Substitutions in a minibinder against a Lysinibacillus HEAT repeat protein

The target is a HEAT repeat domain-containing protein from Lysinibacillus sp. FJAT-14745, possibly a single domain of it. Its binding site spans several helices and adjoining loops.

Target sequence: MFLKEDVHKAMQYKIDVNTPPLVLRKIYKKNDGYLPGMLDTLSSTDLTKLIKIHNGQTYEMALYQNIACHRNVTEEIHQLLLDNSQYEYGVANAVATSGKASIKILERLLKHSSEHVVEHAQLAIKYFKKDK

Starting binder, 88 residues: SKEELFELIYRTRKGLSEGKISQEFANKVIKAFALRLFLIEEGKVKKDEKIEKLIKKILKIYKENGEEIIQDEKFKKLLIKLANMIRQ

Structure prediction before any mutation:
Amino acid sequence: MFLKEDVHKAMQYKIDVNTPPLVLRKIYKKNDGYLPGMLDTLSSTDLTKLIKIHNGQTYEMALYQNIACHRNVTEEIHQLLLDNSQYEYGVANAVATSGKASIKILERLLKHSSEHVVEHAQLAIKYFKKDK
Amino acid sequence: SKEELFELIYRTRKGLSEGKISQEFANKVIKAFALRLFLIEEGKVKKDEKIEKLIKKILKIYKENGEEIIQDEKFKKLLIKLANMIRQ
Repeated sequence: MFLKEDVHKAMQYKIDVNTPPLVLRKIYKKNDGYLPGMLDTLSSTDLTKLIKIHNGQTYEMALYQNIACHRNVTEEIHQLLLDNSQYEYGVANAVATSGKASIKILERLLKHSSEHVVEHAQLAIKYFKKDK
Repeated sequence: SKEELFELIYRTRKGLSEGKISQEFANKVIKAFALRLFLIEEGKVKKDEKIEKLIKKILKIYKENGEEIIQDEKFKKLLIKLANMIRQ
């Protein structure tokens, strides 16, 4: 194992601004595409740095999904995630379901090339209004 | 249904973004739910009455108890049960 104990220890790790790509590559490979959680206190500046640091990695889209739902995510960060993931279904869906997407972000998703992402954005707008 | 599964994903991710559940827990259940939604949308899975019944039960509990119920350990076990049924 690698053993369950080693995996368990790796999953207790919190992603912070200094987390190196090698660490996340190892966790992602060993855990069937799971990443550890984000440190809750990461600032929006930290989240932006993490997007940059981990750009182009095999786990990049999984990381972006975590960032999309972070308590300190911003509209600007959602825009950056979508800019860097273009046609990617999973990141778009994470943004739509995050509970933090602004109406502007959801309206952007209505123009997505995937009909399923558009449908998700429509549902998110409907659901956003019901939460009032 | 597809809409109900979307609502479940939305409520679970919202709970994560509001700090009500850990990212470790959310990642485990949401990955299963999101994959199933994708496969339903692609026409690659059939309707499963047990899964649909449990989704409806979970959403009813949300409706009756409000969003704070996601912090309840018994309710979290229902989400894990659904995720495990989906993974089969």

Binder helix 1 lies across target T97, G99, L123 and Y127. Helix 2 runs from the target loop around Y34 and G37 to target Y89, H116 and H120. All structures and changes in binding described here are predictions, not measurements. Each mutant is made from and compared with the reference, the best design so far, which is initially the starting binder. Substitutions are always in the binder.

(1) Y10V + R13N + L37I is predicted to bind far worse. In the reference, binder Y10 rests on target T97, G99 and Y127, binder R13 lies against target C69, A94, T97 and S98 and hydrogen bonds to T97, and binder L37 meets target H120. The mutant cannot be placed reliably, probably because shortening two large side chains removes much of the contact surface of helix 1.

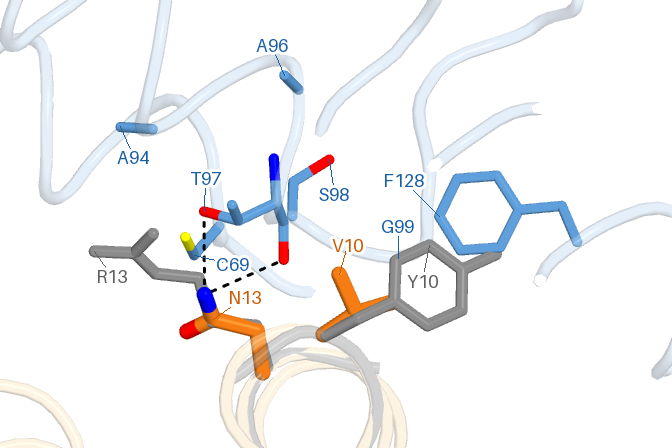
R13N and Y10V near target C69, T97 and G99, with old side chains gray, new ones orange and target residues blue. The close-ups each come from a single predicted structure, whose polar contacts are dashed; some don't hold up in repeat predictions, and the text doesn't count them.

(2) With Q23K + F38E + E41K, computed binding goes down sharply. All three sit on helix 2, where Q23 hydrogen bonds to target N66, F38 contacts target Y89, and E41 hydrogen bonds to target H120. No dependable complex emerges. Putting a carboxylate in place of an aromatic ring may be costly, as may reversing the charge beside the target histidines.

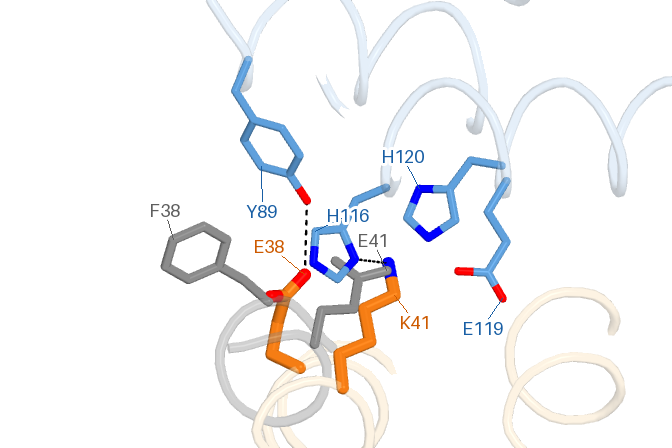
E41K and F38E beside target Y89, H116, E119 and H120.

(3) K2E + F6Y + E7V is predicted to bind much worse. On helix 1, K2 forms a salt bridge with target E119, F6 sits among target T97, H120, L123 and A124, and E7 lies against target Y127. The new contacts are uncertain, but E2 could repel the target glutamate, and the added hydroxyl of Y6 may fit poorly in largely nonpolar surroundings.

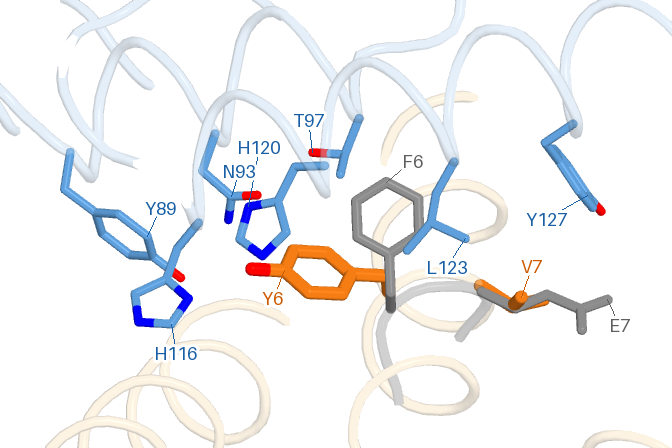
F6Y and E7V laid onto the reference pose, with target T97, H120, L123 and Y127.

(4) For K14R + L37P + F38M, computed binding falls steeply. Binder K14 pairs with target D131, while binder L37 and F38 contact target H120 and Y89, respectively. Arginine keeps the charge and methionine stays nonpolar, so proline, which tends to break helices, is a plausible cause within helix 2. Without a reliable pose or a single substitution, this remains an inference.

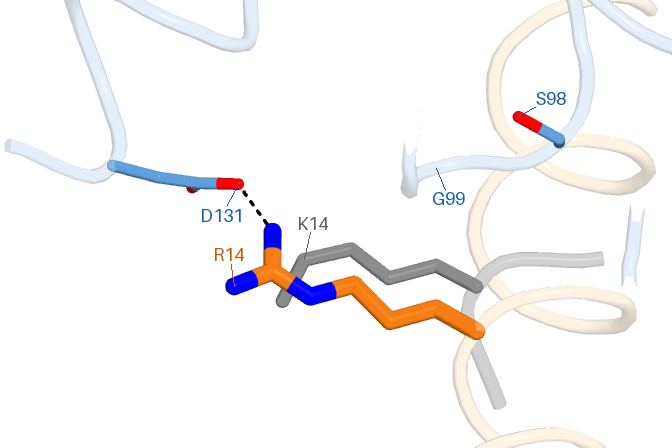
K14R with target S98, G99 and D131.

(5) R13E + L16Y + F38L is predicted to bind worse. Binder R13 reaches across target C69, A94, T97 and S98, whereas binder L16 only grazes C69. The mutant's position on the target is unresolved. A shorter, acidic side chain probably cannot reproduce the arginine's contacts, and leucine at 38 offers target Y89 no aromatic partner.

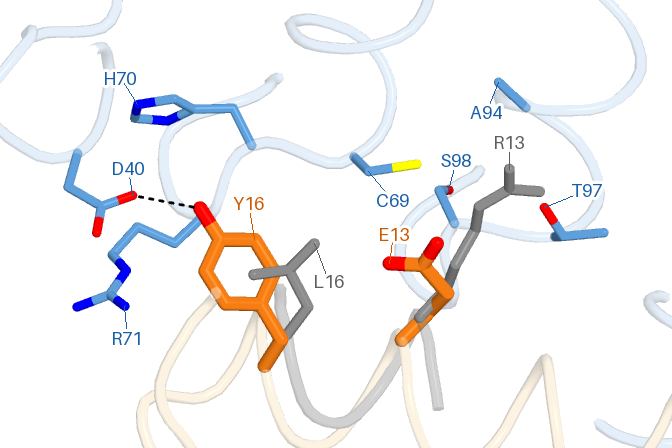
R13E and L16Y near target C69, R71, A94 and T97.

(6) G19P + Q23K + E41K sends computed binding far down. Binder G19 lies in a loop without lasting target contact, while binder Q23 and E41 hydrogen bond to target N66 and H120. As in mutant 2, no convincing complex forms. The shared lysines are suspects, although proline could also strain a loop that relies on glycine's flexibility.

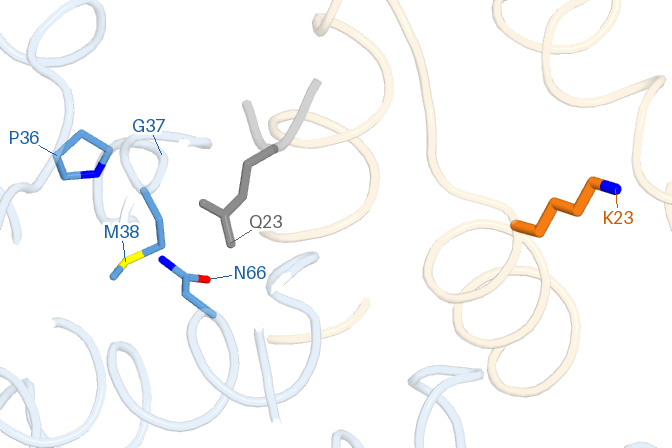
Q23K laid onto the reference pose, beside target G37 and N66.

(7) With A34Q + D48N + Q71K, computed binding goes up. On helix 2, A34 has no stable target contact, but the longer Q34 hydrogen bonds to target N93, and binder E41 gains contact with target Y89. Binder positions 48, in a loop, and 71, on helix 4, stay off the interface. Pairing two amides, each able to donate and accept hydrogen bonds, plausibly explains the gain, though Q34 is not tested alone. This mutant becomes the reference.

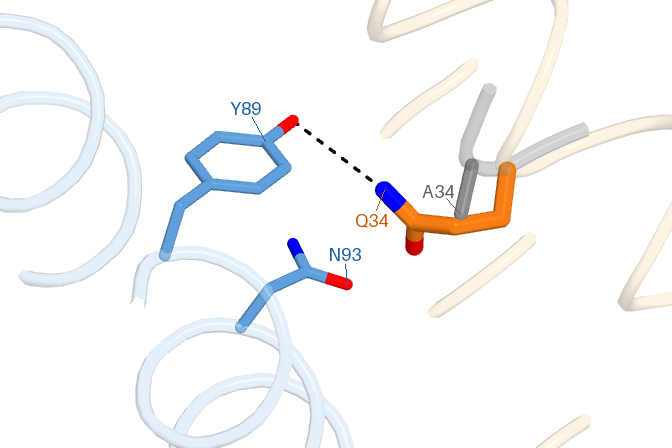
A34Q with target Y89 and N93.

(8) I9L + I30L + K47P is predicted to bind better. Binder residue 9 contacts target T97 both before and after, and neither residue 30 on helix 2 nor loop residue 47 steadily engages the target. Binder Y10 gains contact with target A124. The substituted residues' own contacts do not explain the improvement; adjusted helix packing or a stiffer loop might. All three substitutions are carried forward in the new reference.

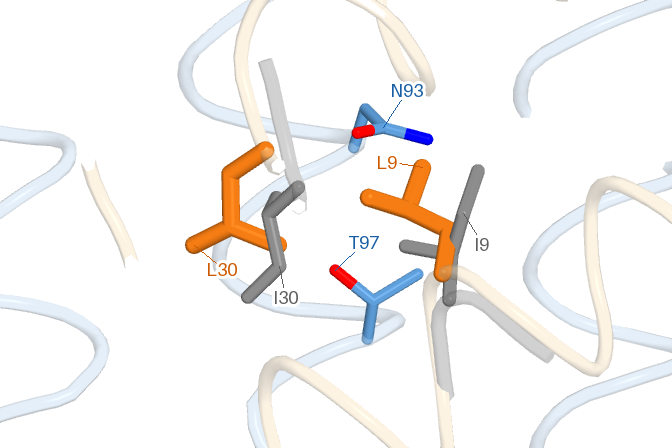
I9L and I30L with target N93 and T97.

(9) For E7N + Y10E + E24V, computed binding drops greatly. Binder Y10 now covers target T97, G99, A124 and Y127, binder E7 also meets Y127, and binder E24 has no regular partner on the target. The mutant has no trustworthy pose. Exchanging a broad ring for a small charged group probably leaves this patch poorly covered and makes burial costly.

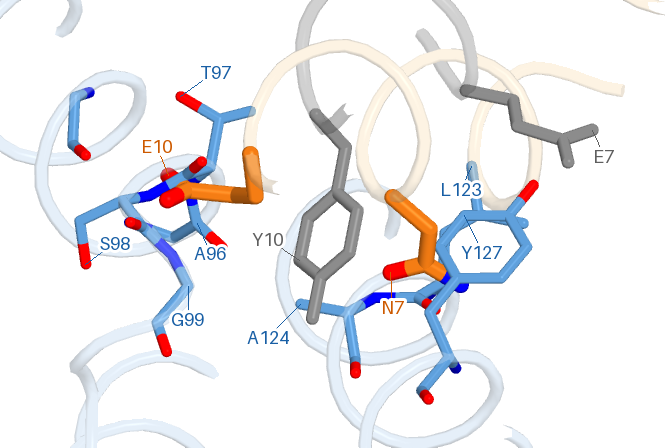
Y10E and E7N laid onto the reference pose, near target T97, G99, A124 and Y127.

(10) L9I + Q23K + E41K is predicted to bind far worse. In the reference, binder Q23 touches target G37, and binder E41 hydrogen bonds to target Y89 and H120 and, through its backbone, to H116. The new contacts cannot be assigned. Since L9I only restores the starting residue against target T97, suspicion again falls on the lysine pair of mutants 2 and 6, whose separate effects are unknown.

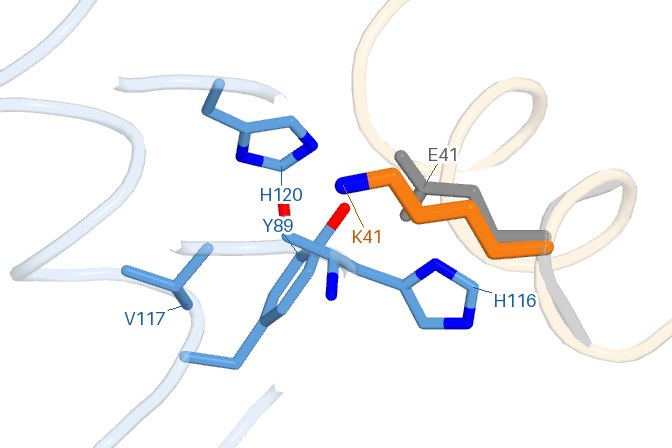
E41K laid onto the reference pose, with target Y89, H116 and H120.

(11) With K2R + E24K + E41D, computed binding goes down by a wide margin. Binder R2 keeps the salt bridge to target E119 and adds a hydrogen bond to target H120, while binder K24 stays off the interface. Binder D41 retains target H116 but loses Y89 and H120, and binder R13 and Q34 both lose their hydrogen bonds to target N93. New contacts from binder E7 to target Y127 and binder L37 to target H120 do not compensate. Aspartate may be too short, suggesting that charge alone is insufficient at 41.

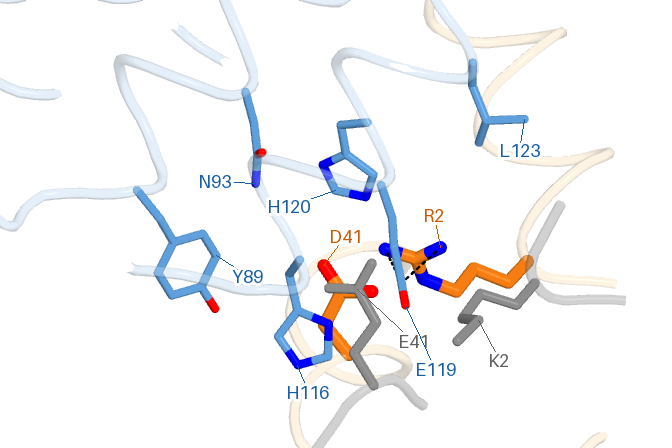
E41D and K2R among target Y89, H116, E119 and H120.

(12) K2E + G19M + E67T is predicted to bind much worse. E67T removes an acid on helix 4 close to target D131, which should ease repulsion, but K2E replaces the salt bridge partner of target E119 with a like charge, as in mutant 3. The bound arrangement is uncertain; the charge reversal or the loss of the loop glycine may outweigh any relief.

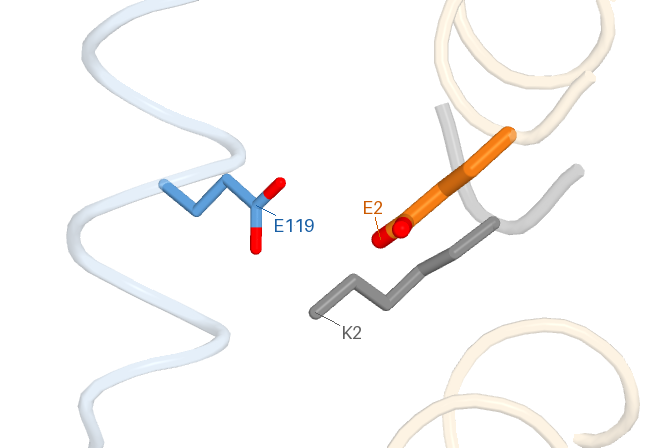
K2E beside target E119.

(13) R13Y + K31Q + F38L lowers computed binding greatly. Binder R13 hydrogen bonds to target N93 and T97 in the reference, and binder K31 and F38 lean on target Y34 and Y89, respectively. No pose is well supported for the mutant. A rigid tyrosine probably cannot match arginine's flexible reach and multiple donors, although the two helix 2 substitutions may contribute.

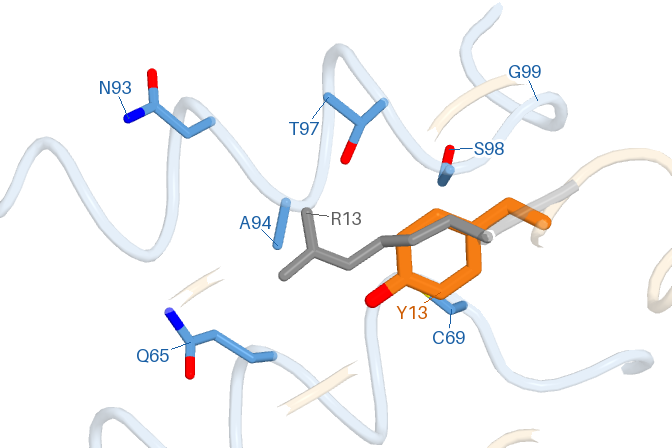
R13Y near target C69, N93, A94 and T97.

(14) Y10T + F38I + K63Q is predicted to bind far worse. The substitutions remove the binder rings that lie against target T97 and Y127 at position 10 and target Y89 at 38; K63 on helix 3 only brushes target K130. The resulting contacts are unknown. Threonine and isoleucine are smaller and branch near the backbone, so they probably cover these surfaces less well.

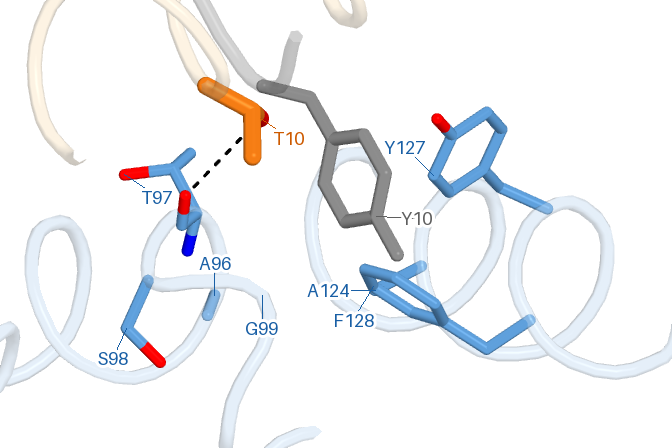
Y10T with target T97, G99, A124 and Y127.

(15) With E3K + L37A + E42Y, computed binding falls sharply. Binder E3 rests on target L123, binder L37 lightly touches target Y89, N93 and H120, and binder E42 skims target H116. These modest contacts do not account for so large a loss, and the mutant cannot be positioned with confidence. The leucine may help support neighbouring interface side chains.

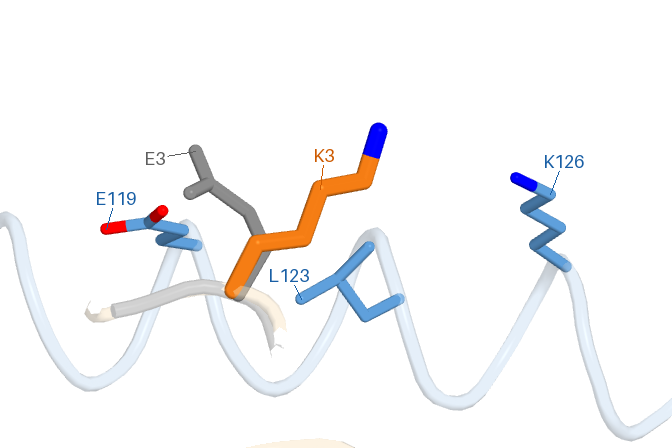
E3K near target E119, L123 and K126.

(16) E24A + K31I + L37F is predicted to bind much worse. Of these helix 2 residues, only K31 has a firm contact, with target Y34. No reliable complex is obtained. Isoleucine may lack the reach to meet that ring, and phenylalanine at 37 may fit poorly beside target Y89, N93 and H120. Every replacement of binder L37 accompanies a loss, but always alongside other substitutions.

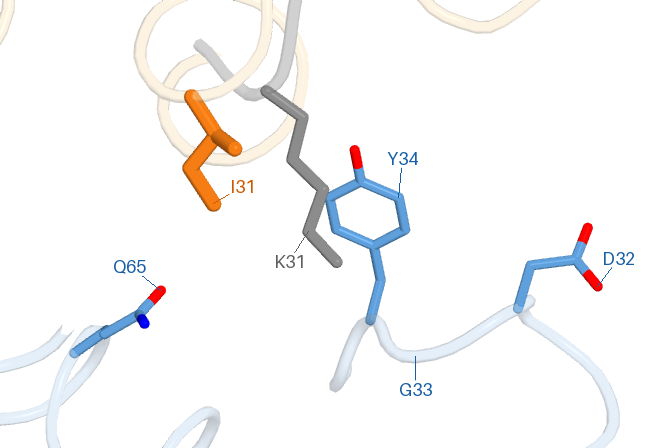
K31I with target D32, Y34 and Q65.

(17) For E7R + L16M + Q23N, computed binding goes far down. Binder R7 only grazes target Y127, where E7 makes firm contact, and binder M16 loses the light touch on target C69. Binder N23 skims target L35, P36, G37 and D40 instead of resting on G37. Binder E42 gains a hydrogen bond to target H116, but binder R13, K14 and E41 lose, respectively, a hydrogen bond to target N93 and packing against target G99 and Y89. The loss may reflect loosening across the interface.

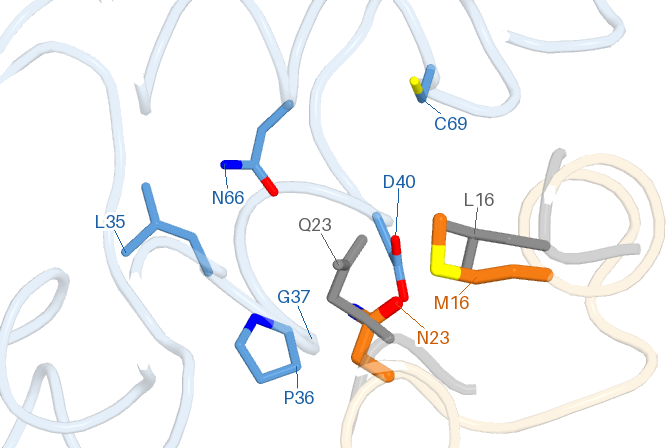
Q23N and L16M near target L35, G37, N66 and C69.

The best design is mutant 8, which carries I9L + I30L + A34Q + K47P + D48N + Q71K. It is predicted to bind far better than the starting binder, with a confidently modelled interface.

Final sequence: SKEELFELLYRTRKGLSEGKISQEFANKVLKAFQLRLFLIEEGKVKPNEKIEKLIKKILKIYKENGEEIIKDEKFKKLLIKLANMIRQ

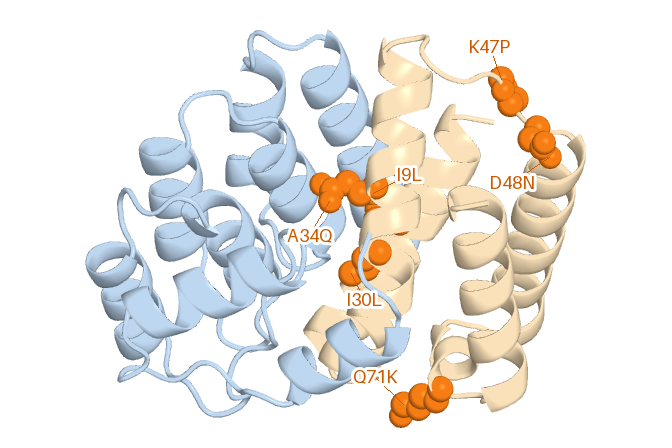
The final complex, with the target pale blue, the binder pale orange and side chains that differ from the start as orange spheres.

The predictions favor a binder that engages this target with two helices, although preferences at single positions are inferred from combined substitutions. On helix 1, they favor aromatic F6 and Y10 over the target surface between T97 and Y127, a nonpolar L9 beside them, and the long hydrogen bond donor R13 for target N93 and T97. Small, polar binder S17 bonds to the backbone of target S98. Basic residues flank this centre: binder K2 pairs with target E119, and binder R11 and K14 with target D131.

On helix 2, the favored residues are Q23, N27 and K31 along the target loop from Y34 to G37, an amide at 34 that reaches target N93, leucine at 37, an aromatic ring at 38 against target Y89, and glutamate at 41 to bridge target Y89 and H120.

The predictions argue against shrinking the interface aromatics, replacing binder R13, placing an acid at 2 or lysines at 23 and 41, and putting proline inside helix 2. Even the conservative Q23N and E41D occur in mutants predicted to bind far worse. Both computed gains leave the main contact residues in place, while adding a polar contact or altering positions beside and away from the interface.